The target is ClpS, the ATP-dependent Clp protease adapter, from the Rhizobium/Agrobacterium group.

Target sequence: MANQVGLKQQTATKPKVERPKLYKVLLHNDDYTPREFVVLVLKVVFRMGEEASQKVMITAHRMGSCVVVVCPKDVAETKVTEAMDLAKDAEFPLMFTAEPEE

Starting minibinder sequence: DRERERERRRQIRIIERVKEVVAEWMRAPEDPEFVDRFIRIFMKRFGRFARRMGIRGVEQLERRILLALERGDVENALKYFYDYLSAVLKLLQ

Backbone model:
Amino acid sequence: MANQVGLKQQTATKPKVERPKLYKVLLHNDDYTPREFVVLVLKVVFRMGEEASQKVMITAHRMGSCVVVVCPKDVAETKVTEAMDLAKDAEFPLMFTAEPEE
Amino acid sequence: DRERERERRRQIRIIERVKEVVAEWMRAPEDPEFVDRFIRIFMKRFGRFARRMGIRGVEQLERRILLALERGDVENALKYFYDYLSAVLKLLQ
Repeated sequence: MANQVGLKQQTATKPKVERPKLYKVLLHNDDYTPREFVVLVLKVVFRMGEEASQKVMITAHRMGSCVVVVCPKDVAETKVTEAMDLAKDAEFPLMFTAEPEE
Repeated sequence: DRERERERRRQIRIIERVKEVVAEWMRAPEDPEFVDRFIRIFMKRFGRFARRMGIRGVEQLERRILLALERGDVENALKYFYDYLSAVLKLLQ
């Protein structure tokens, strides 16, 4: 069996390096939250500038969701909680989630 | 305790960021109805926080903001809200 024929056709997967687990914070589109509020949350909670906030909001609108930030679990959960608390106070259904980066 | 102090610092940073957004709206106005709603939400939120921290002396500013909003004078309400946020931050130092 020739070595270059991918004997073995095993894909050489890079070994998982043990590093801090990272989480994606996702913004999800909805039809009820005003775009101005979405941008406000991105600026206030995620410290984004105007241009970046608009881009994330537009991407979520077009694609259904957009990654806002990738960060350690505790930070991601704190930011989701802060964003969701603001949405709750404003009575909008705006949704952020955190999920493992894989 | 340490968690209470972490929450205090977190709220201070949120207030600072809201103040920056308010300054932007003063230069490039947003929808007045939207601005009215956000001022009311954040004033209520920061008012609860301020009272929890023992802060006093901002009640007259709160009344000026609400009066301006009742008049539909969103431009002045925004200016008063900026002053309110500044006063709260100063008292938290």

Every structure and binding outcome here is computed rather than measured.

Q: A candidate with the binder replacements Arg17→Ala, Pro29→Val, Phe34→Leu and Arg45→His is predicted to bind about as well as the starting design, our reference. True or false?

A: False; it is predicted to bind better, and becomes the reference. In helix 1, Ala17 still packs against the target's Val44 and Arg47, but no longer holds a positive charge beside that arginine. In helix 2, His45 trades a salt bridge to target Asp89 for a hydrogen bond and packing. Leu34 keeps target Glu36 but loses Phe37, while binder Phe38 gains Glu36. Loop position 29 has no steady contact either way. Relief of repulsion may help, but no replacement is isolated.

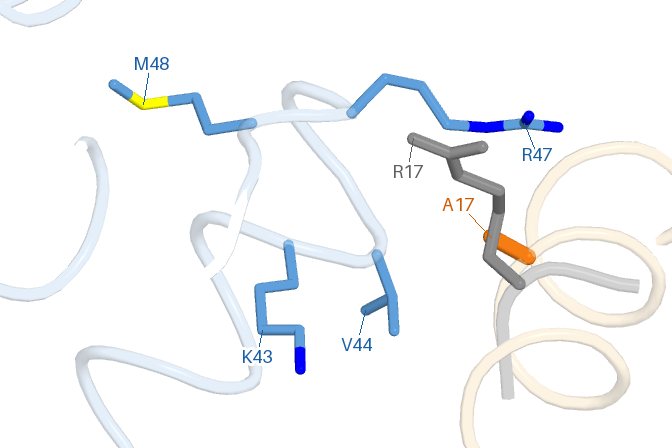
Arg17→Ala near target Lys43, Val44, Arg47 and Met48, with the old side chain gray, the new one orange and target residues blue. Here and below, any dashes link polar atoms that lie close in one sampled model; the description keeps to bonds found in a majority of the models.

Q: Might Phe38→Tyr with Lys79→Arg be expected to bind more poorly than the reference?

A: No; predicted binding improves, and both are carried forward. In helix 2, Tyr38 keeps the ring's packing against target Phe37 and Leu40, loses Glu36 in this model, and adds a hydrogen bond to the Phe37 backbone. Position 79, in helix 4, has no lasting target contact, so the added hydroxyl is the likelier cause, though untested alone.

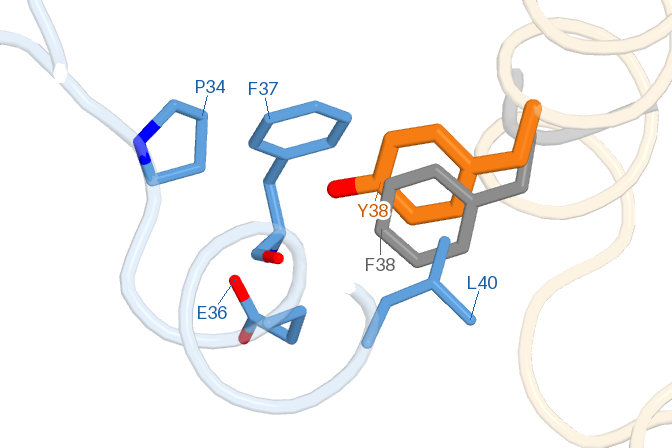
Phe38→Tyr beside target Pro34, Glu36, Phe37 and Leu40.

Q: What is the verdict on Ile41→Ala with Ile55→Val?

A: Strongly detrimental, by prediction. In the reference, Ile41 in helix 2 rests on target Ala90, while loop residue Ile55 makes no steady contact. The candidate cannot be placed reliably on the target, so lost hydrophobic packing at 41 is only a possible explanation.

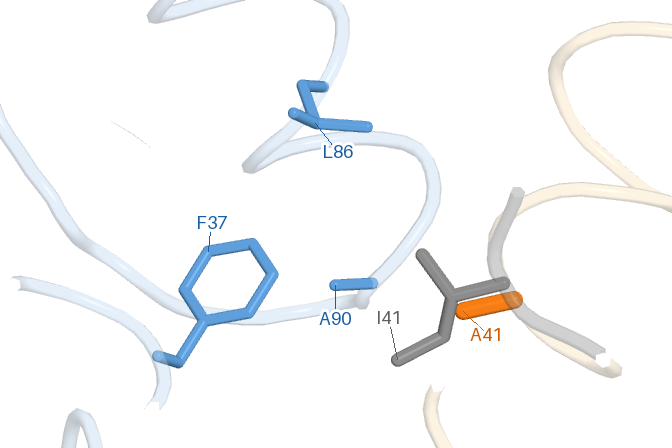
Ile41→Ala laid onto the reference pose, with target Phe37, Leu86 and Ala90.

Q: What does His45→Tyr do to predicted binding strength?

A: Predicted strength falls sharply. Binder His45 lies against target Asp85, Leu86 and Asp89 and hydrogen-bonds to Asp89; tyrosine retains only Leu86. Its longer ring probably puts the polar group out of position for that bond.

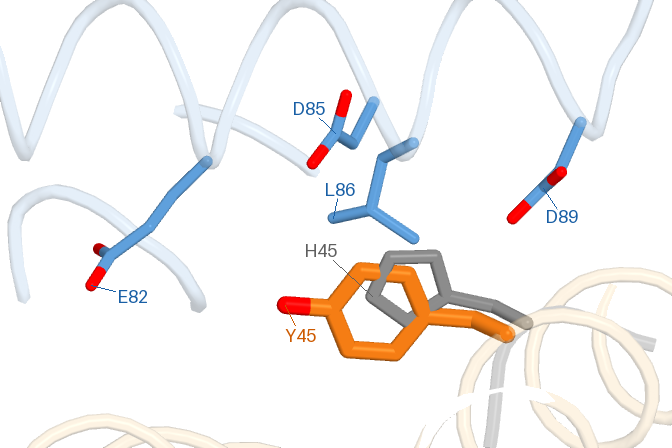
His45→Tyr with target Glu82, Asp85, Leu86 and Asp89.

Q: Can Arg10→Lys with Arg37→Val out-bind the reference in the model?

A: No, it is predicted to fall far short. In helix 1, Lys10 preserves the salt bridge to target Glu82 and the contact with Thr78, and also packs against Glu82. In helix 2, Val37 loses arginine's contact with target Phe92. Valine's poor fit to helices may also matter, but the contacts do not settle the cause of so large a drop.

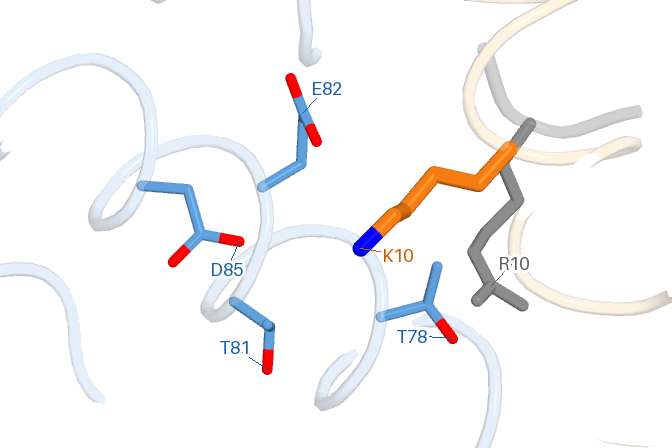
Arg10→Lys with target Thr78, Thr81, Glu82 and Asp85.

Q: Ala17→Leu with Glu20→Leu leaves predicted binding about equal to the reference's. True or false?

A: False; predicted binding is far worse, and no dependable pose emerges. In the reference, Ala17 sits against target Val44 and Arg47, and its helix 1 neighbour Glu20 forms a salt bridge with Arg47. Leucine cannot make that bridge from position 20, and may crowd the target at 17.

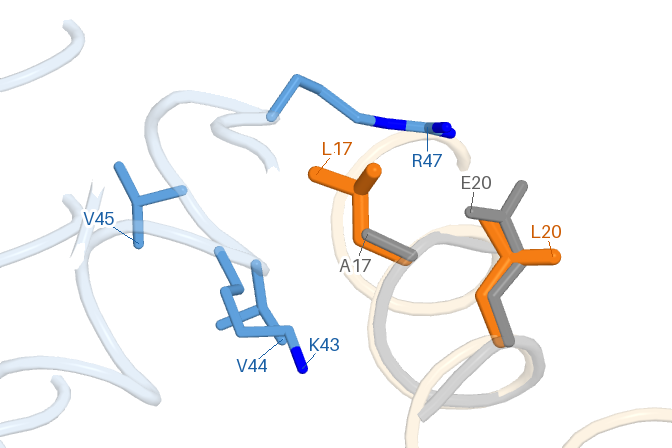
Ala17→Leu and Glu20→Leu laid onto the reference pose, with target Lys43, Val44, Val45 and Arg47.

Q: Should we expect poorer binding from Val18→Thr with Ile41→Glu?

A: Yes, much poorer binding is expected. Val18, in helix 1, normally meets target Val44, and binder Ile41 meets target Ala90. The candidate's placement is uncertain, but a hydroxyl and a carboxylate would plausibly be costly to bury at these nonpolar spots.

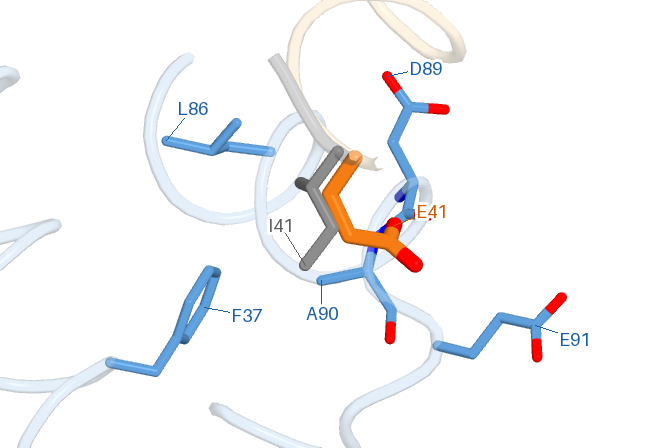
Ile41→Glu laid onto the reference pose, with target Phe37, Leu86, Asp89, Ala90 and Glu91.

Q: And the verdict on Ile41→Ala alone?

A: It is predicted to be strongly detrimental, even with binder Ile55 intact. Isoleucine packs against target Ala90, whereas the alanine candidate yields no trustworthy pose. This suggests that nonpolar bulk at 41 helps seat helix 2.

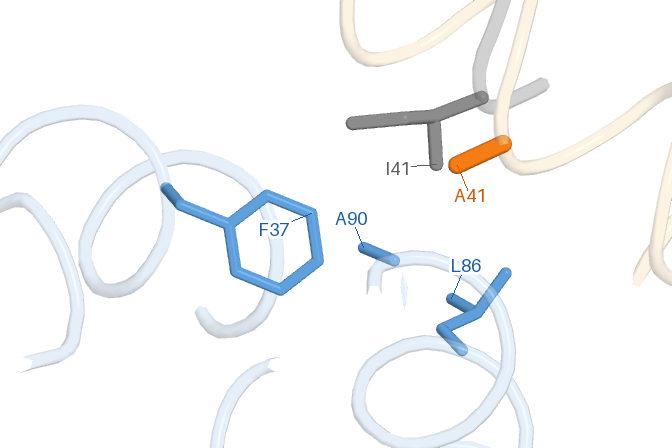
Ile41→Ala with target Phe37, Leu86 and Ala90.

Q: How does Phe42→Ile affect computed binding strength?

A: Computed strength drops greatly. Phe42, in helix 2, spans target Leu40 and Leu86; isoleucine only grazes Leu40, and binder Lys44 also loses its packing against target Asp89. Being hydrophobic is apparently not enough here without the ring's reach and breadth.

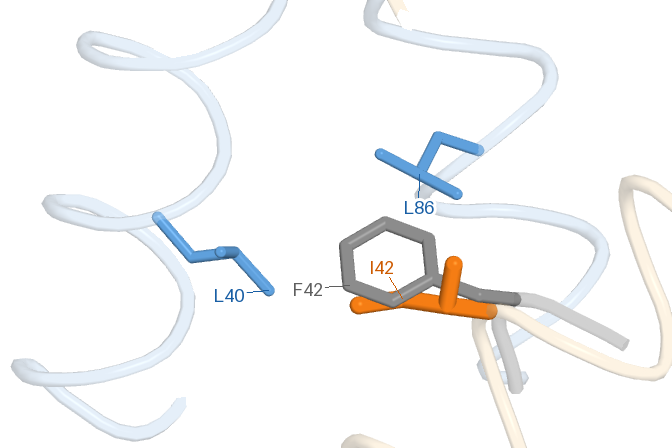
Phe42→Ile with target Leu40 and Leu86.

Q: Can Ala17→Ser with His45→Asn be expected to out-bind the reference?

A: No, the prediction puts it far behind, without a reliable pose. Serine adds polarity where alanine meets target Val44 and Arg47. Asparagine can donate hydrogen bonds, but lacks the ring that histidine lays against target Asp85, Leu86 and Asp89. Either change could be responsible.

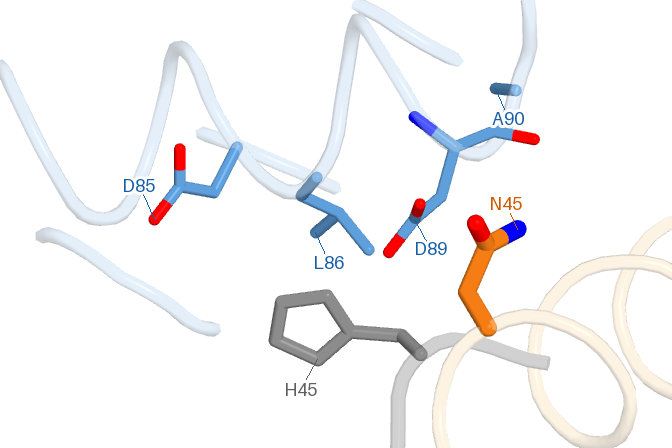
His45→Asn laid onto the reference pose, with target Asp85, Leu86, Asp89 and Ala90.

Q: The Arg13→Asp candidate and the reference are predicted to bind about equally. True or false?

A: False; the candidate is predicted to bind better, and becomes the reference. This helix 1 position makes a backbone hydrogen bond to target Arg47 both before and after, so the contacts do not explain the gain. One reasonable inference is that a negative charge suits the surroundings of Arg47 better than a positive one.

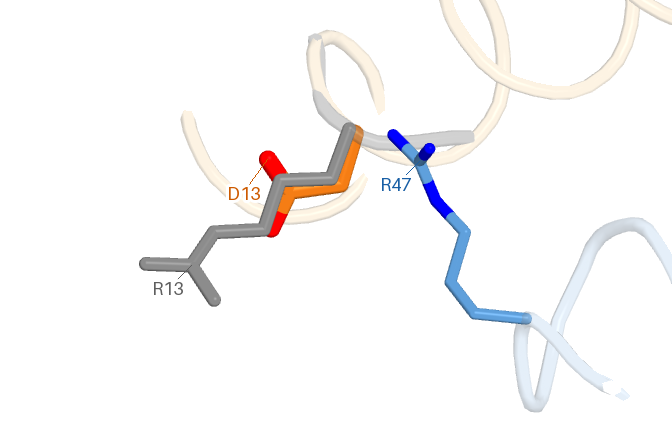
Arg13→Asp beside target Arg47.

Q: Might Glu20→Arg, Glu24→Ala, Arg37→His and Arg48→His together be expected to weaken binding?

A: Yes, far weaker binding is predicted, with no credible placement on the target. In the reference, binder Glu20, Glu24 and Arg48 form salt bridges with target Arg47, Lys43 and Asp89 respectively, while binder Arg37 leans on target Phe92. Reversing or removing complementary charges on both helices probably hurts, though the individual costs are unknown.

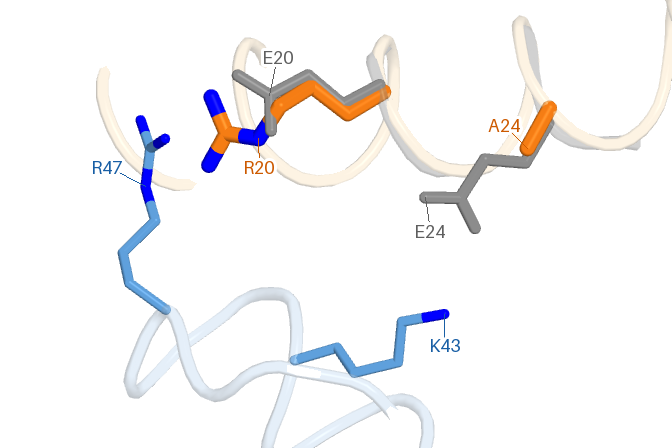
Glu20→Arg and Glu24→Ala laid onto the reference pose, with target Lys43 and Arg47.

Q: What verdict does Arg37→Gln earn?

A: Neutral: predicted binding is about the same, and the reference stays. Arginine packs against target Phe92, while glutamine only brushes it. Close packing there seems dispensable, at least with a polar, helix-friendly substitute.

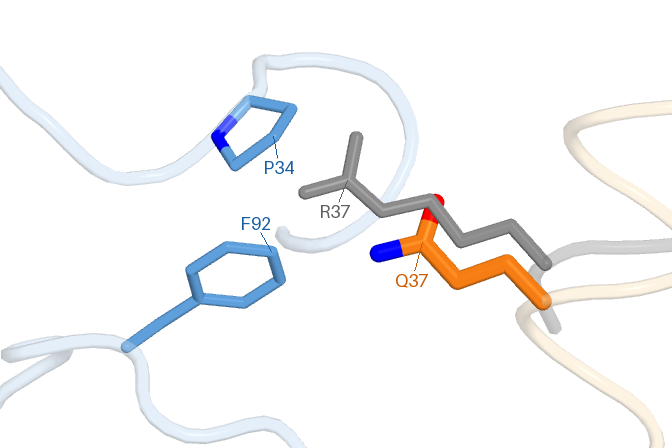
Arg37→Gln with target Pro34 and Phe92.

Q: What is the predicted impact of Ile41→Ala now that the reference carries Asp13?

A: Predicted binding strength decreases. This time there is a pose to read: Ala41 still touches target Ala90 and adds Asp89. Binder Leu34 gains target Phe37 and Phe92, and binder Arg37 gains target Ala90. However, binder Phe42 loses target Leu40 and Leu86, and binder His45 loses target Asp85. The smaller side chain seems to let helix 2 settle differently, at the expense of more valuable packing.

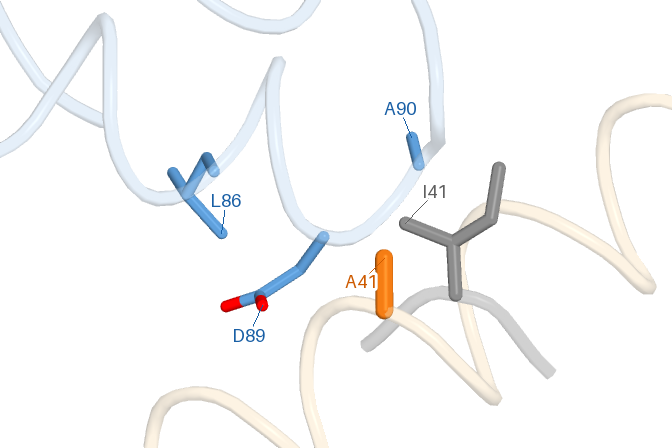
Ile41→Ala with target Leu86, Asp89 and Ala90.

Q: Can a candidate with Ala17→Lys, Arg37→Gln, Phe42→Lys and Lys44→Arg beat the reference's predicted binding?

A: No, it is predicted to fall far short, and the pose shifts. Lys17 leaves target Val44 and Arg47 and just skims Glu82. Lys42 gives up target Leu40 and Leu86 for a salt bridge to Asp89. Gln37 loses target Phe92, and Arg44 loses lysine's hold on target Asp89 and Glu91. Binder Arg10 and Asp13 lose their partners too. Charges at the nonpolar positions 17 and 42 may drive the shift, though neither is tested alone.

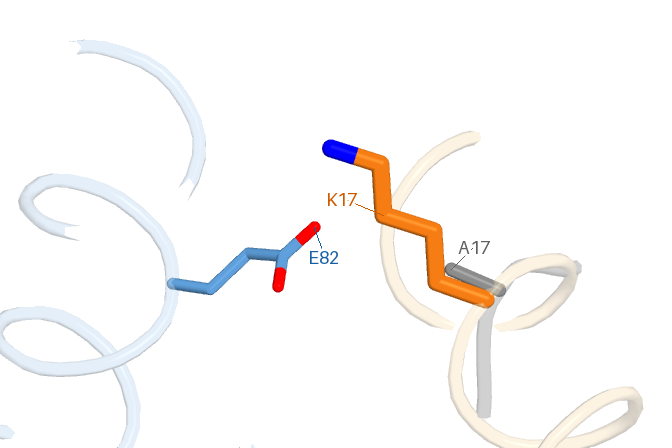
Ala17→Lys near target Glu82, with the old binder laid onto the new pose.

Q: With Asp13 in the binder, His45→Tyr leaves predicted binding about unchanged. True or false?

A: False; predicted binding is worse. Tyrosine keeps target Asp85 and Leu86 this time, but again loses both the packing and the hydrogen bond with Asp89. That repeated loss points to Asp89 as a partner that histidine suits better.

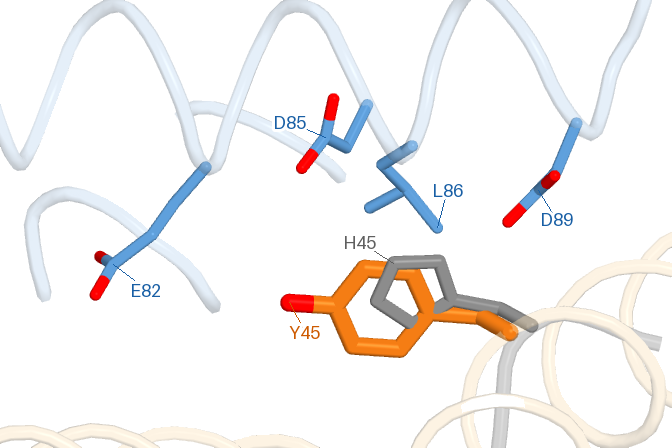
His45→Tyr beside target Glu82, Asp85, Leu86 and Asp89.

Q: Would you expect Ile14→Leu to bind more poorly?

A: No; predicted binding is similar, and the reference is kept. This helix 1 side chain switches its packing from target Glu82 to Val44, while binder His45 loses target Asp85. The two isomers offer the same nonpolar bulk, and the changes appear to balance.

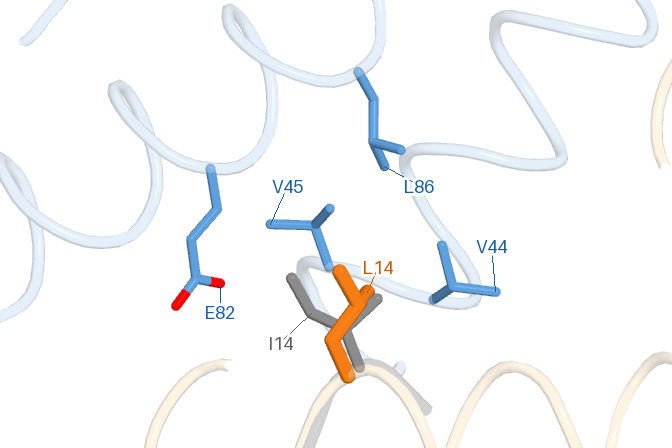
Ile14→Leu with target Val44, Val45, Glu82 and Leu86.

Q: What is the verdict on Phe42→Leu with His45→Tyr?

A: Strongly detrimental to predicted binding. Leu42 scarcely reaches target Leu40 and Leu86, where phenylalanine packs. Tyr45 lies against target Asp85, Leu86 and Asp89, but without histidine's hydrogen bond. Elsewhere, binder Val21 trades target Leu40 for Lys43, and binder Ile41 gains target Phe37. Looser packing at 42 plausibly compounds the missing bond at 45.

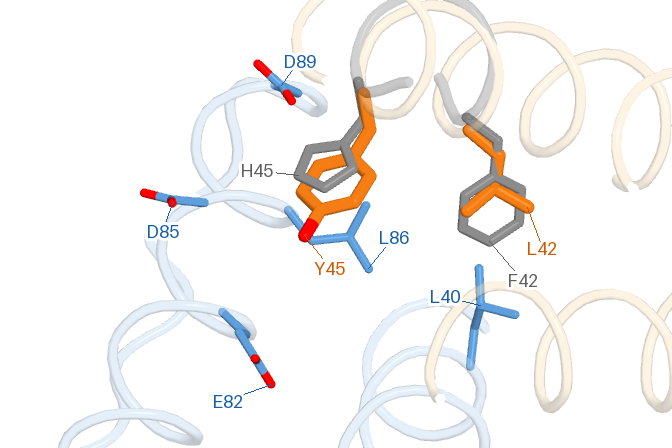
His45→Tyr and Phe42→Leu with target Leu40, Glu82, Asp85, Leu86 and Asp89.

The best design overall is the reference carrying Arg13→Asp, Arg17→Ala, Pro29→Val, Phe34→Leu, Phe38→Tyr, Arg45→His and Lys79→Arg. It is predicted to bind far better than the start, with a confidently modelled interface.

Final sequence: DRERERERRRQIDIIEAVKEVVAEWMRAVEDPELVDRYIRIFMKHFGRFARRMGIRGVEQLERRILLALERGDVENALRYFYDYLSAVLKLLQ

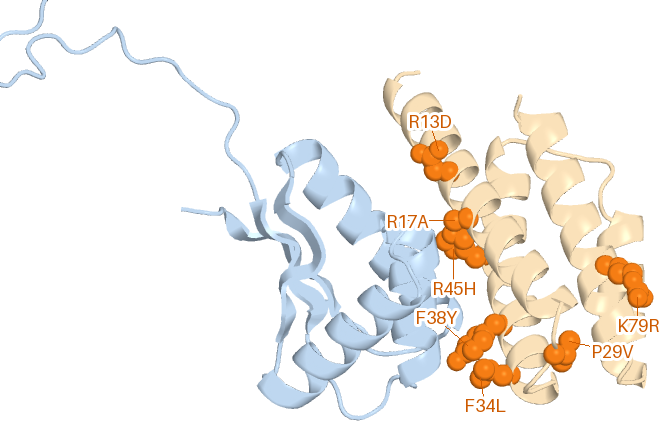
The whole final complex, with the target pale blue, the binder pale orange and side chains that differ from the start as orange spheres.

So what does ClpS want from a binder? The predictions favor a nonpolar core bordered by matching charges. On binder helix 2, they favor Tyr38, a ring that can also hydrogen-bond, against target Glu36, Phe37 and Leu40; in the final model its bond goes to Glu36. They also favor bulky Ile41 on target Ala90, aromatic Phe42 across target Leu40 and Leu86, and His45 hydrogen-bonded to target Asp89. Binder Lys44 and Arg48 add salt bridges to target Glu91 and Asp89.

On helix 1, the favored design sets small Ala17 and nonpolar Val18 against target Val44, and Val21 and Trp25 against target Leu40. The binder's acidic Asp13, Glu16, Glu20 and Glu24 lie along target Arg47 and Lys43, while its Arg10 pairs with target Glu82.

The predictions tolerate leucine at binder position 14 and glutamine at 37. They argue against shrinking Ile41, exchanging the Phe42 ring for a branched side chain, or putting tyrosine at 45. On the weaker evidence of combined replacements, they also argue against bulk at 17, polar groups at 17, 18, 41 or 42, positive charge beside target Arg47, and stripping away the bordering salt bridges.